# Mutations at a nanobody interface with a bacterial N-acetyltransferase

The nanobody covers a patch of largely hydrophobic strands and neighbouring polar loops on an N-acetyltransferase from the Bacteroidota/Chlorobiota group. All structures and effects on binding reported here come from computation, not experiment.

Target: MIEQKKIELDFVVDALTNSIRNTISGDSFRTEVLRLTKNDLKQITKKNGWNFNWKTELENNIKEVYKLTIVGNPNIVQGLVSLTKNSDHVYMDLLENAPFNLGRNKLYEGVAGNLVAYACKISFQKGFEGYVSFTAKTQLIEHYQKSLNAINIGGQLMIINTLSANTLIDKYFKNE

Starting nanobody: EVQLVESGGGLVQAGGSLRLSCVASGIDFGSSILAWYRQPPGNERDWVATIFRRSTFYADSVKGRFTVSRDNAKNTLYLQMNSLEPEDTATYYCWDHKSKIWGQGTLVTVSS

Predicted starting complex, target first:
């Protein structure tokens, strides 16, 4: 089994909703999660403010890369997640908000939470009972415990168990 | 009531091996997230290894030398420790993440 350097995740969960909210207007927009395409990579550059190499993620054949979009607007990437399916859980390799969704002047909130909920949805669909794991930066472990009800299972390893995954999915897929 | 009981500790020379056991009662063993921690003398508890379903995770300091496993029929968690070093000297505890219960610990002393 090849040992690979794990990326320590540092995304911030700001809201858990079934949509993303424009911070200027207050309007909420329904989202969908789609597979990232090679054409999408044209906008996902360091020049445009993206910090990670999403071409490398997309070209890795064991990873599935997904984009969060607003329904009807699939060419504007709001955030990205890269997933590896293990034998009994989903591993989140990388998660990044679009640059315009970062900081105090972020355009949309709820992006990271939607992507995490999607990882949990994939885990249920594959029969892994909602289990999702990831490696966290040390200073964010407590944040993920509070925002996602994630469990620190040793070192920097975090896991979202079945109960917490259901809670996240209920918030993401809640009917009116 | 949850109860975790560690055993198998003792004195061993550097380079030697030991196998620790942790017998659990009062938990749903197959669905539990179970871990080994160790507390060196005069120091904080350090994470050693975690087993979750069929997946195992290790601290960098023990990778390749230690193996965590479990036997669900016996409700027993194991830690196989090979190539022991004096720095591995500690009281070893098992931990159940769901109940947040520690065992009483078992002392491992590795002599040089």
């Amino acid at each position: 089994m090849i040992e690979q350097k794990k990326i320590e995740l540092d995304f911030v969960v700001d809201a858990l909703t079934n949509s993303i909210r424009n911070t200027i207007s207050g309007d909420s927009f329904r989202t969908e999660v789609l597979r990232l395409t090679k054409n999408d990579l044209k906008q996902i550059t360091k020049k445009n403010g993206w910090n990670f190499n999403w071409k490398t993620e997309l070209e890795n054949n064991i990873k599935e890369v997904y984009k969060l979009t607003i329904v009807g607007n699939p060419n504007i990437v709001q955030g990205l997640v890269s997933l590896t399916k293990n034998s009994d859980h989903v591993y989140m390799d990388l998660l990044e908000n679009a640059p315009f969704n970062l900081g105090r002047n972020k355009l949309y909130e709820g992006v990271a939470g939607n992507l995490v909920a999607y990882a949990c949805k994939i885990s249920f669909q594959k029969g892994f009972e909602g289990y999702v794991s990831f490696t966290a930066k040390t200073q964010l472990i407590e944040h993920y415990q509070k925002s996602l009800n994630a469990i620190n299972i040793g070192g920097q390893l975090m896991i979202i168990n079945t109960l917490s995954a259901n809670t996240l999915i209920d918030k993401y897929f809640k009917n009116e | 009531e949850v109860q975790l009981v560690e055993s198998g500790g003792g004195l061993v020379q550097a380079g030697g091996s030991l196998r620790l056991s942790c017998v659990a009662s009062g938990i749903d063993f197959g669905s539990s997230i179970l871990a080994w921690y160790r507390q060196p003398p005069g120091n904080e508890r350090d994470w050693v290894a975690t087993i979750f379903r069929r997946s195992t995770f290790y601290a960098d300091s023990v990778k390749g030398r230690f193996t965590v496993s479990r036997d669900n029929a016996k409700n027993t968690l194991y830690l196989q420790m090979n190539s022991l070093e004096p720095e591995d000297t500690a009281t070893y505890y098992c931990w159940d993440h769901k109940s947040k219960i520690w065992g009483q610990g078992t002392l491992v002393t590795v002599s040089s």

The target's strands present Ile153, Leu157 and Ile159, and its loops present Asp88, His89, Glu129 and Tyr131. Numbering is sequential along each chain, not by an antibody scheme. Each mutant is compared with its parent, the best design so far.

## S31T, I33R and R53S

In the binder's CDR1, Ser31 makes no steady contact and Ile33 packs against target Ile153. Arg53, in CDR2, lies against target Asp88 and Tyr131 and forms a salt bridge with Glu129. Our model suggests that these mutations severely hinder recognition, and no reliable pose emerges. A charge beside a hydrophobic patch and a lost salt bridge are both plausible causes.

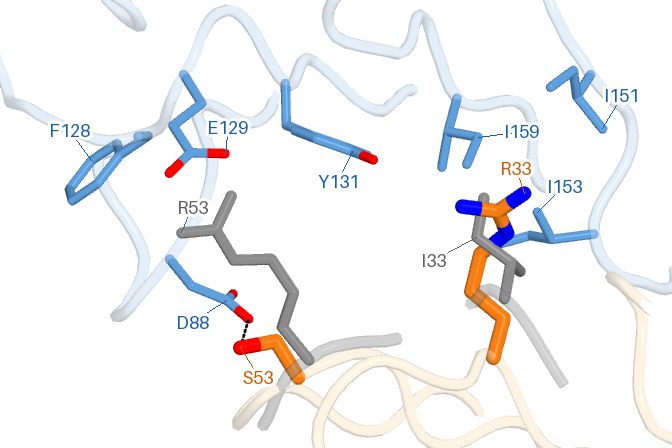
R53S and I33R near target Glu129, Tyr131 and Ile153, with old side chains gray, new ones orange and target residues blue. The close-ups each come from a single predicted structure, whose polar contacts are dashed; the description keeps to bonds found in a majority of the models.

## I33V

This mutation shortens the binder side chain resting on target Ile153. For binding, I33V is predicted to be detrimental. Valine keeps the contact but may fill the space less well in this parent.

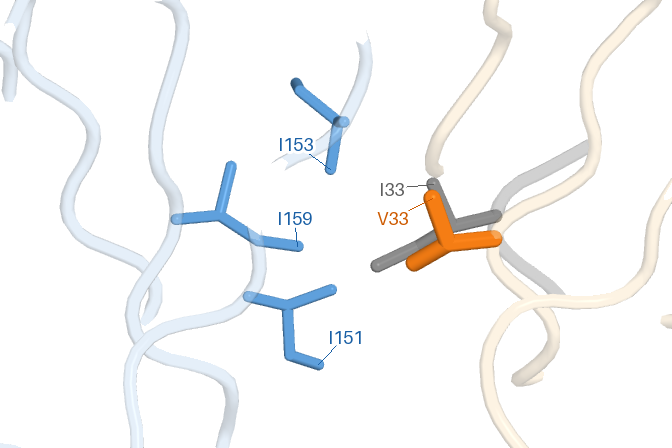
I33V beside target Ile151, Ile153 and Ile159.

## T50I

Binder Thr50, in CDR2, touches target Ile153 and hydrogen-bonds to its backbone. For the T50I mutant, predicted affinity declines sharply, and the binder cannot be placed with confidence. Isoleucine lacks the hydroxyl, so it probably leaves a target backbone group without a partner.

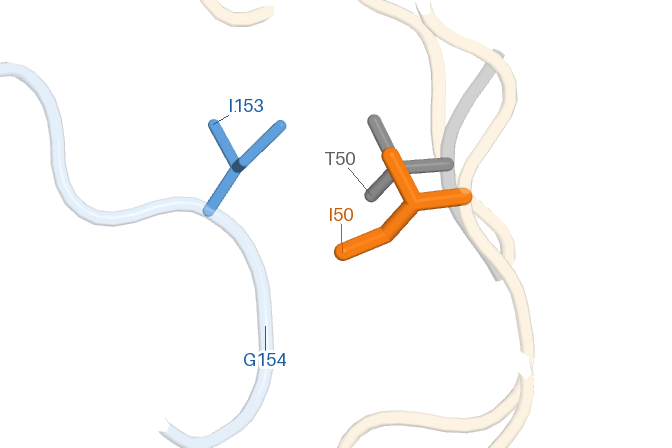
T50I beside target Ile153 and Gly154.

## S55K

Binder Ser55, in CDR2, hydrogen-bonds to target Asp88 and His89. Modelled in complex, the S55K mutant appears to be a weaker binder. Lysine bonds to the Asp88 backbone, reaches Tyr131 and pairs with Glu129, but the pose shifts and the His89 bond disappears. Binder Arg53 loses its own bridge to Glu129, so the new charge seems to replace an interaction rather than add one.

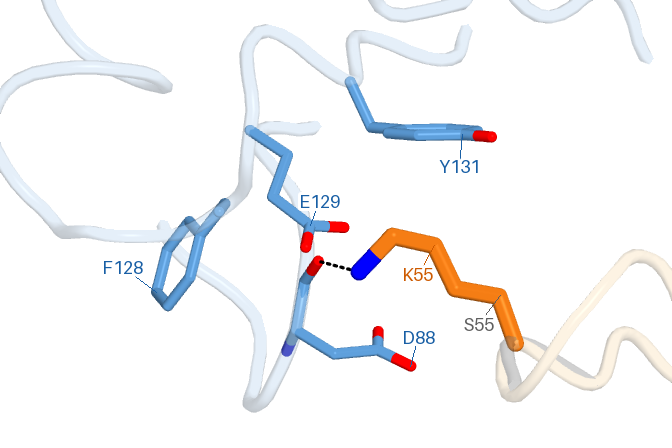
S55K near target Asp88, Glu129 and Tyr131, with the old binder laid onto the new pose.

## T50N, R54S and H97V

Binder Thr50 and His97 (CDR3) both contact target Ile153, while the backbone of Arg54 (CDR2) bonds to target Asp88. Our model suggests that this combination hinders recognition. Those contacts persist, and Ser54 adds hydrogen bonds to target Ser87 and Asp88, so the contacts do not explain the decline.

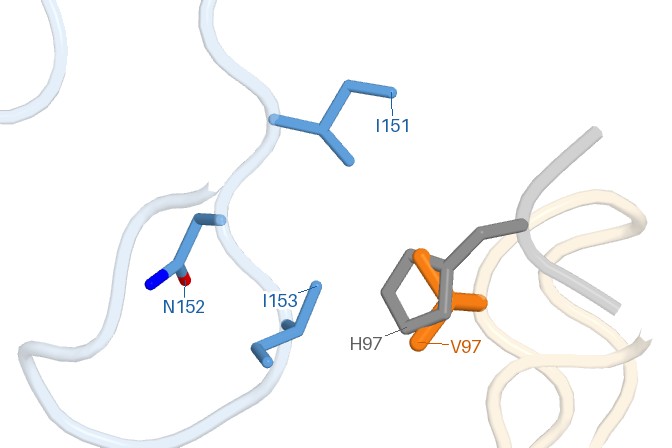
H97V beside target Ile151, Asn152 and Ile153.

## S55R

Arginine replaces the binder serine that bonds to target Asp88 and His89. For binding, S55R is predicted to be strongly detrimental. It bonds to the backbones of target Asp88 and Phe128 and pairs with Glu129, but gives up His89. Like lysine, it may crowd a site that binder Arg53 already serves.

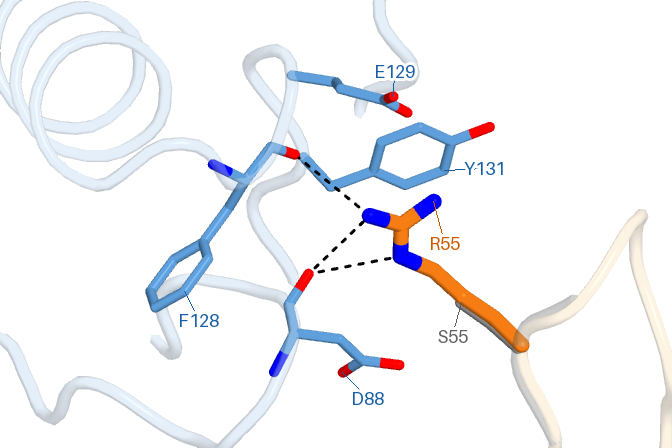
S55R near target Asp88, Phe128, Glu129 and Tyr131, with the old binder laid onto the new pose.

## T50Y, F52R and R53N

In CDR2, Thr50 bonds to target Ile153, Phe52 rests on target Tyr131 and Ile159, and Arg53 pairs with target Glu129. For this mutant, computed affinity falls steeply, with no dependable pose. Added bulk, a charge on a hydrophobic surface and the missing salt bridge could each contribute.

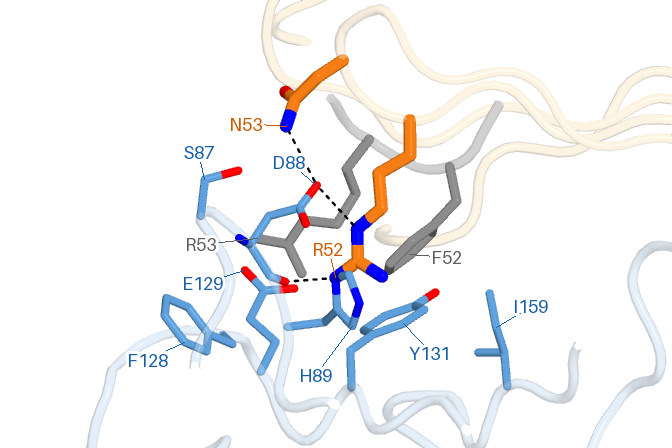
F52R and R53N near target Asp88, Glu129, Tyr131 and Ile159.

## F57H

Binder Phe57, in CDR2, packs against target Ile153 and Leu157. The modelled F57H mutant is seemingly a stronger binder and becomes the parent. Histidine retains the Leu157 contact, while binder Phe52 now reaches Ile153 and Arg53 gains a hydrogen bond and a salt bridge to target Asp88. The smaller, more polar ring may let CDR2 settle more closely.

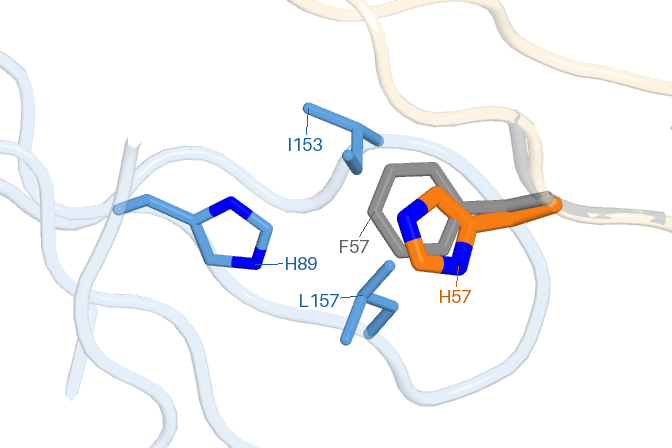
F57H near target His89, Ile153 and Leu157.

## I33V, L34P and R54G

Binder Ile33 touches target Ile153, Leu34 (CDR1) has no steady contact, and Arg54 lies against target Asp88, bonding through its backbone. Our model suggests that the three mutations enhance recognition, and all are carried forward. Val33 keeps its contact and Gly54 keeps the backbone bond, but binder Arg53 loses its bridge to Asp88 and Ser55 its bond to His89. The contacts do not account for the gain. Since I33V alone was unfavorable earlier, its effect may depend on context or be outweighed here.

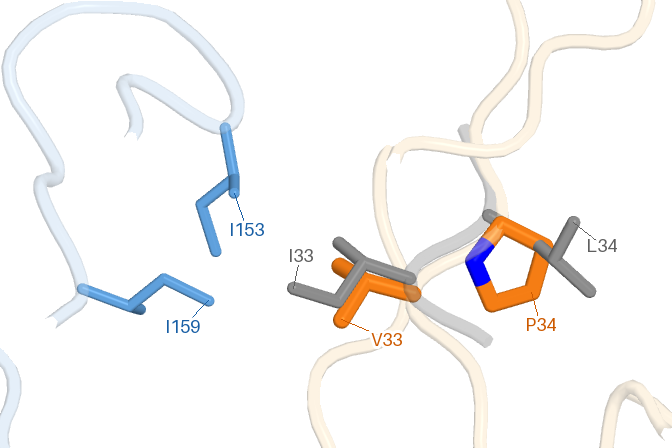
I33V and L34P near target Ile153 and Ile159.

## V33L and H97M

Binder Val33 and His97 both rest on target Ile153. For binding, this pair of mutations is predicted to be highly detrimental. Leu33 moves from Ile153 to Ile159, while Met97 spreads across target Ile151, Asn152 and Ile153. The longer side chains may fit poorly around Ile153, though their effects cannot be separated.

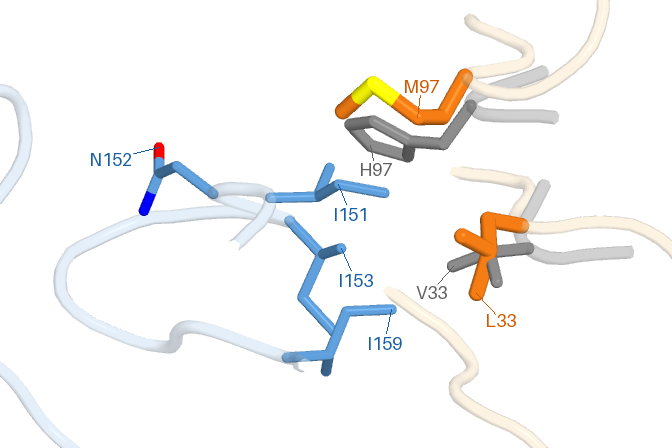
H97M and V33L near target Ile151, Asn152, Ile153 and Ile159.

## F52I, R53N and G54Q

Binder Phe52 now covers target His89, Tyr131, Ile153 and Ile159. Arg53 pairs with target Glu129, and Gly54 bonds to Asp88. For this mutant, predicted affinity drops greatly, and no convincing pose is found. Losing both the aromatic ring and the salt bridge probably undermines the hold of CDR2.

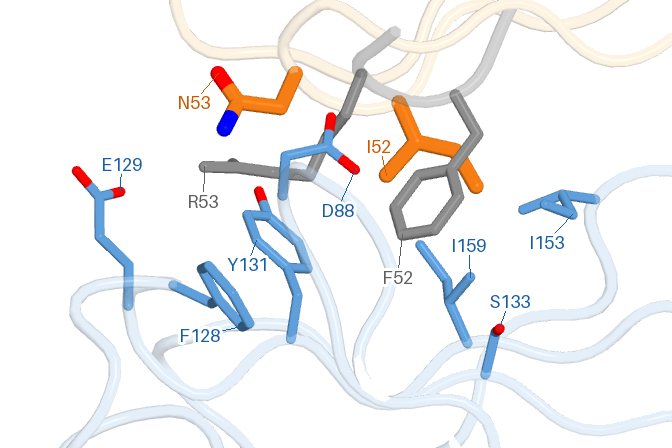
F52I and R53N near target Asp88, Glu129, Tyr131, Ile153 and Ile159.

## T50N

Binder Thr50 provides both packing and a hydrogen bond at target Ile153. In the modelled complex, the T50N mutant appears to bind more weakly. Asparagine keeps the bond, and binder His97 adds another to the same residue's backbone, but position 50 no longer packs there. Threonine's compact combination of hydroxyl and methyl probably fits better.

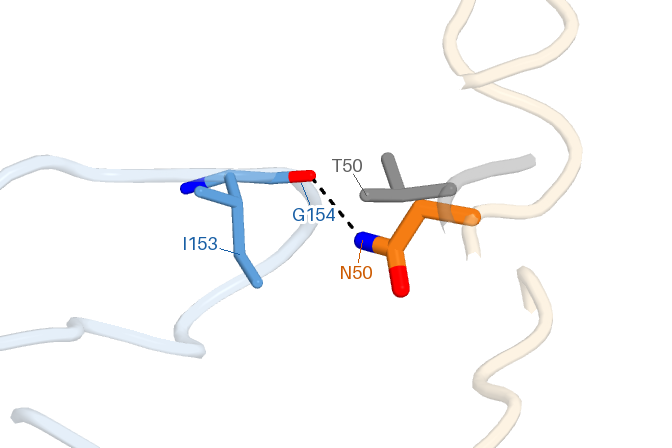
T50N beside target Ile153 and Gly154.

## T50N and F52L

Here the mutation at binder Thr50 is joined by one at Phe52, the ring spanning target His89, Tyr131, Ile153 and Ile159. Our model suggests that the pair greatly hinders recognition. Asn50 again bonds without packing, and Leu52 touches the same residues as phenylalanine. The decline exceeds that of T50N alone, implying that leucine covers this surface less well than a flat ring.

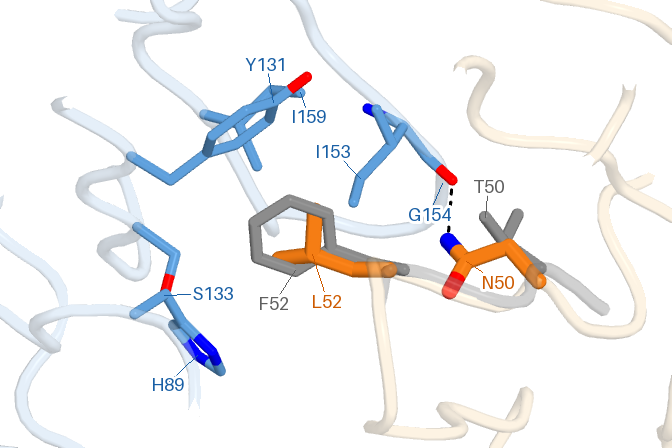
F52L and T50N near target His89, Tyr131, Ile153 and Ile159.

## S55Q and K98H

In this parent, binder Ser55 only grazes target His89, and Lys98 (CDR3) makes no steady contact. For binding, the two mutations are predicted to be beneficial, and both are kept. Gln55 packs against His89, His98 brushes target Tyr131 and Asn161, and binder Phe52 gains target Ser133. Neutral glutamine may add contact without competing for Glu129, although neither mutation is tested alone.

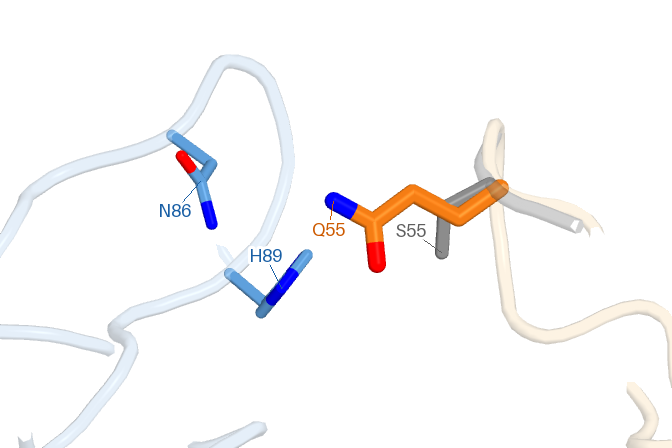
S55Q beside target Asn86 and His89.

## F52V and H97I

Binder Phe52 spans the target from His89 to the strand isoleucines, and His97 lies against target Ile151 and Ile153. For this mutant, computed affinity declines drastically, leaving no reliable pose. Valine is probably too small to replace the ring, and isoleucine may add to the loss.

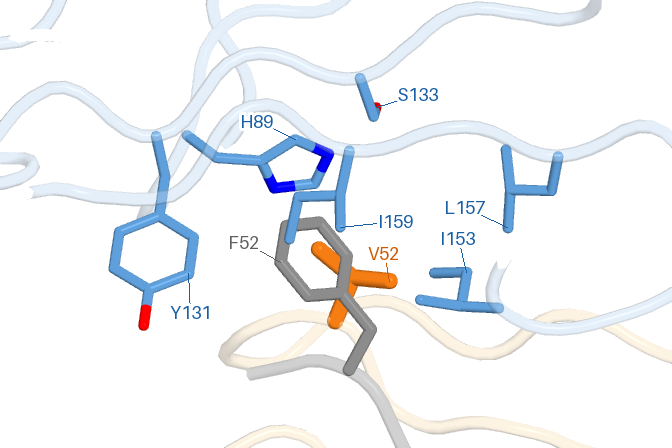
F52V near target His89, Tyr131, Ser133, Ile153 and Ile159.

## The final design and what the target favors

The best design carries I33V, L34P, R54G, S55Q, F57H and K98H. Its interface is modelled with confidence, and it is predicted to bind far better than the starting nanobody.

Final nanobody: EVQLVESGGGLVQAGGSLRLSCVASGIDFGSSVPAWYRQPPGNERDWVATIFRGQTHYADSVKGRFTVSRDNAKNTLYLQMNSLEPEDTATYYCWDHHSKIWGQGTLVTVSS

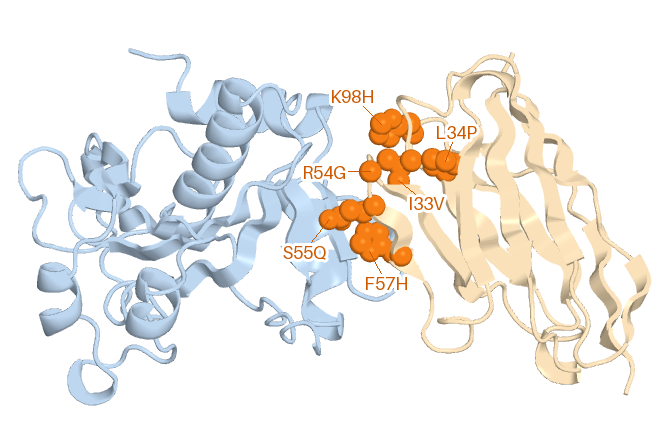
The final complex, with the target pale blue, the binder pale orange and side chains that differ from the start as orange spheres.

The predictions favor a close fit around target Ile153. Binder Val33 and His97 pack against it, while Thr50 and framework Trp47 hydrogen-bond to its backbone. Position 50 appears to need a small side chain that both bonds and packs. Position 52 favors an aromatic ring over the hydrophobic patch, and histidine outperforms phenylalanine at 57, beside target Leu157.

At the target's loops, the predictions favor binder Arg53 paired with Glu129 and a backbone bond from position 54 to Asp88, which glycine can supply. Position 55 suits a neutral polar residue beside His89. They disfavor lysine or arginine at 55, isoleucine or asparagine at 50, and aliphatic replacements for Phe52. Every mutant that replaces Arg53 or His97, or puts leucine or arginine at 33, also fares worse, though always alongside other mutations.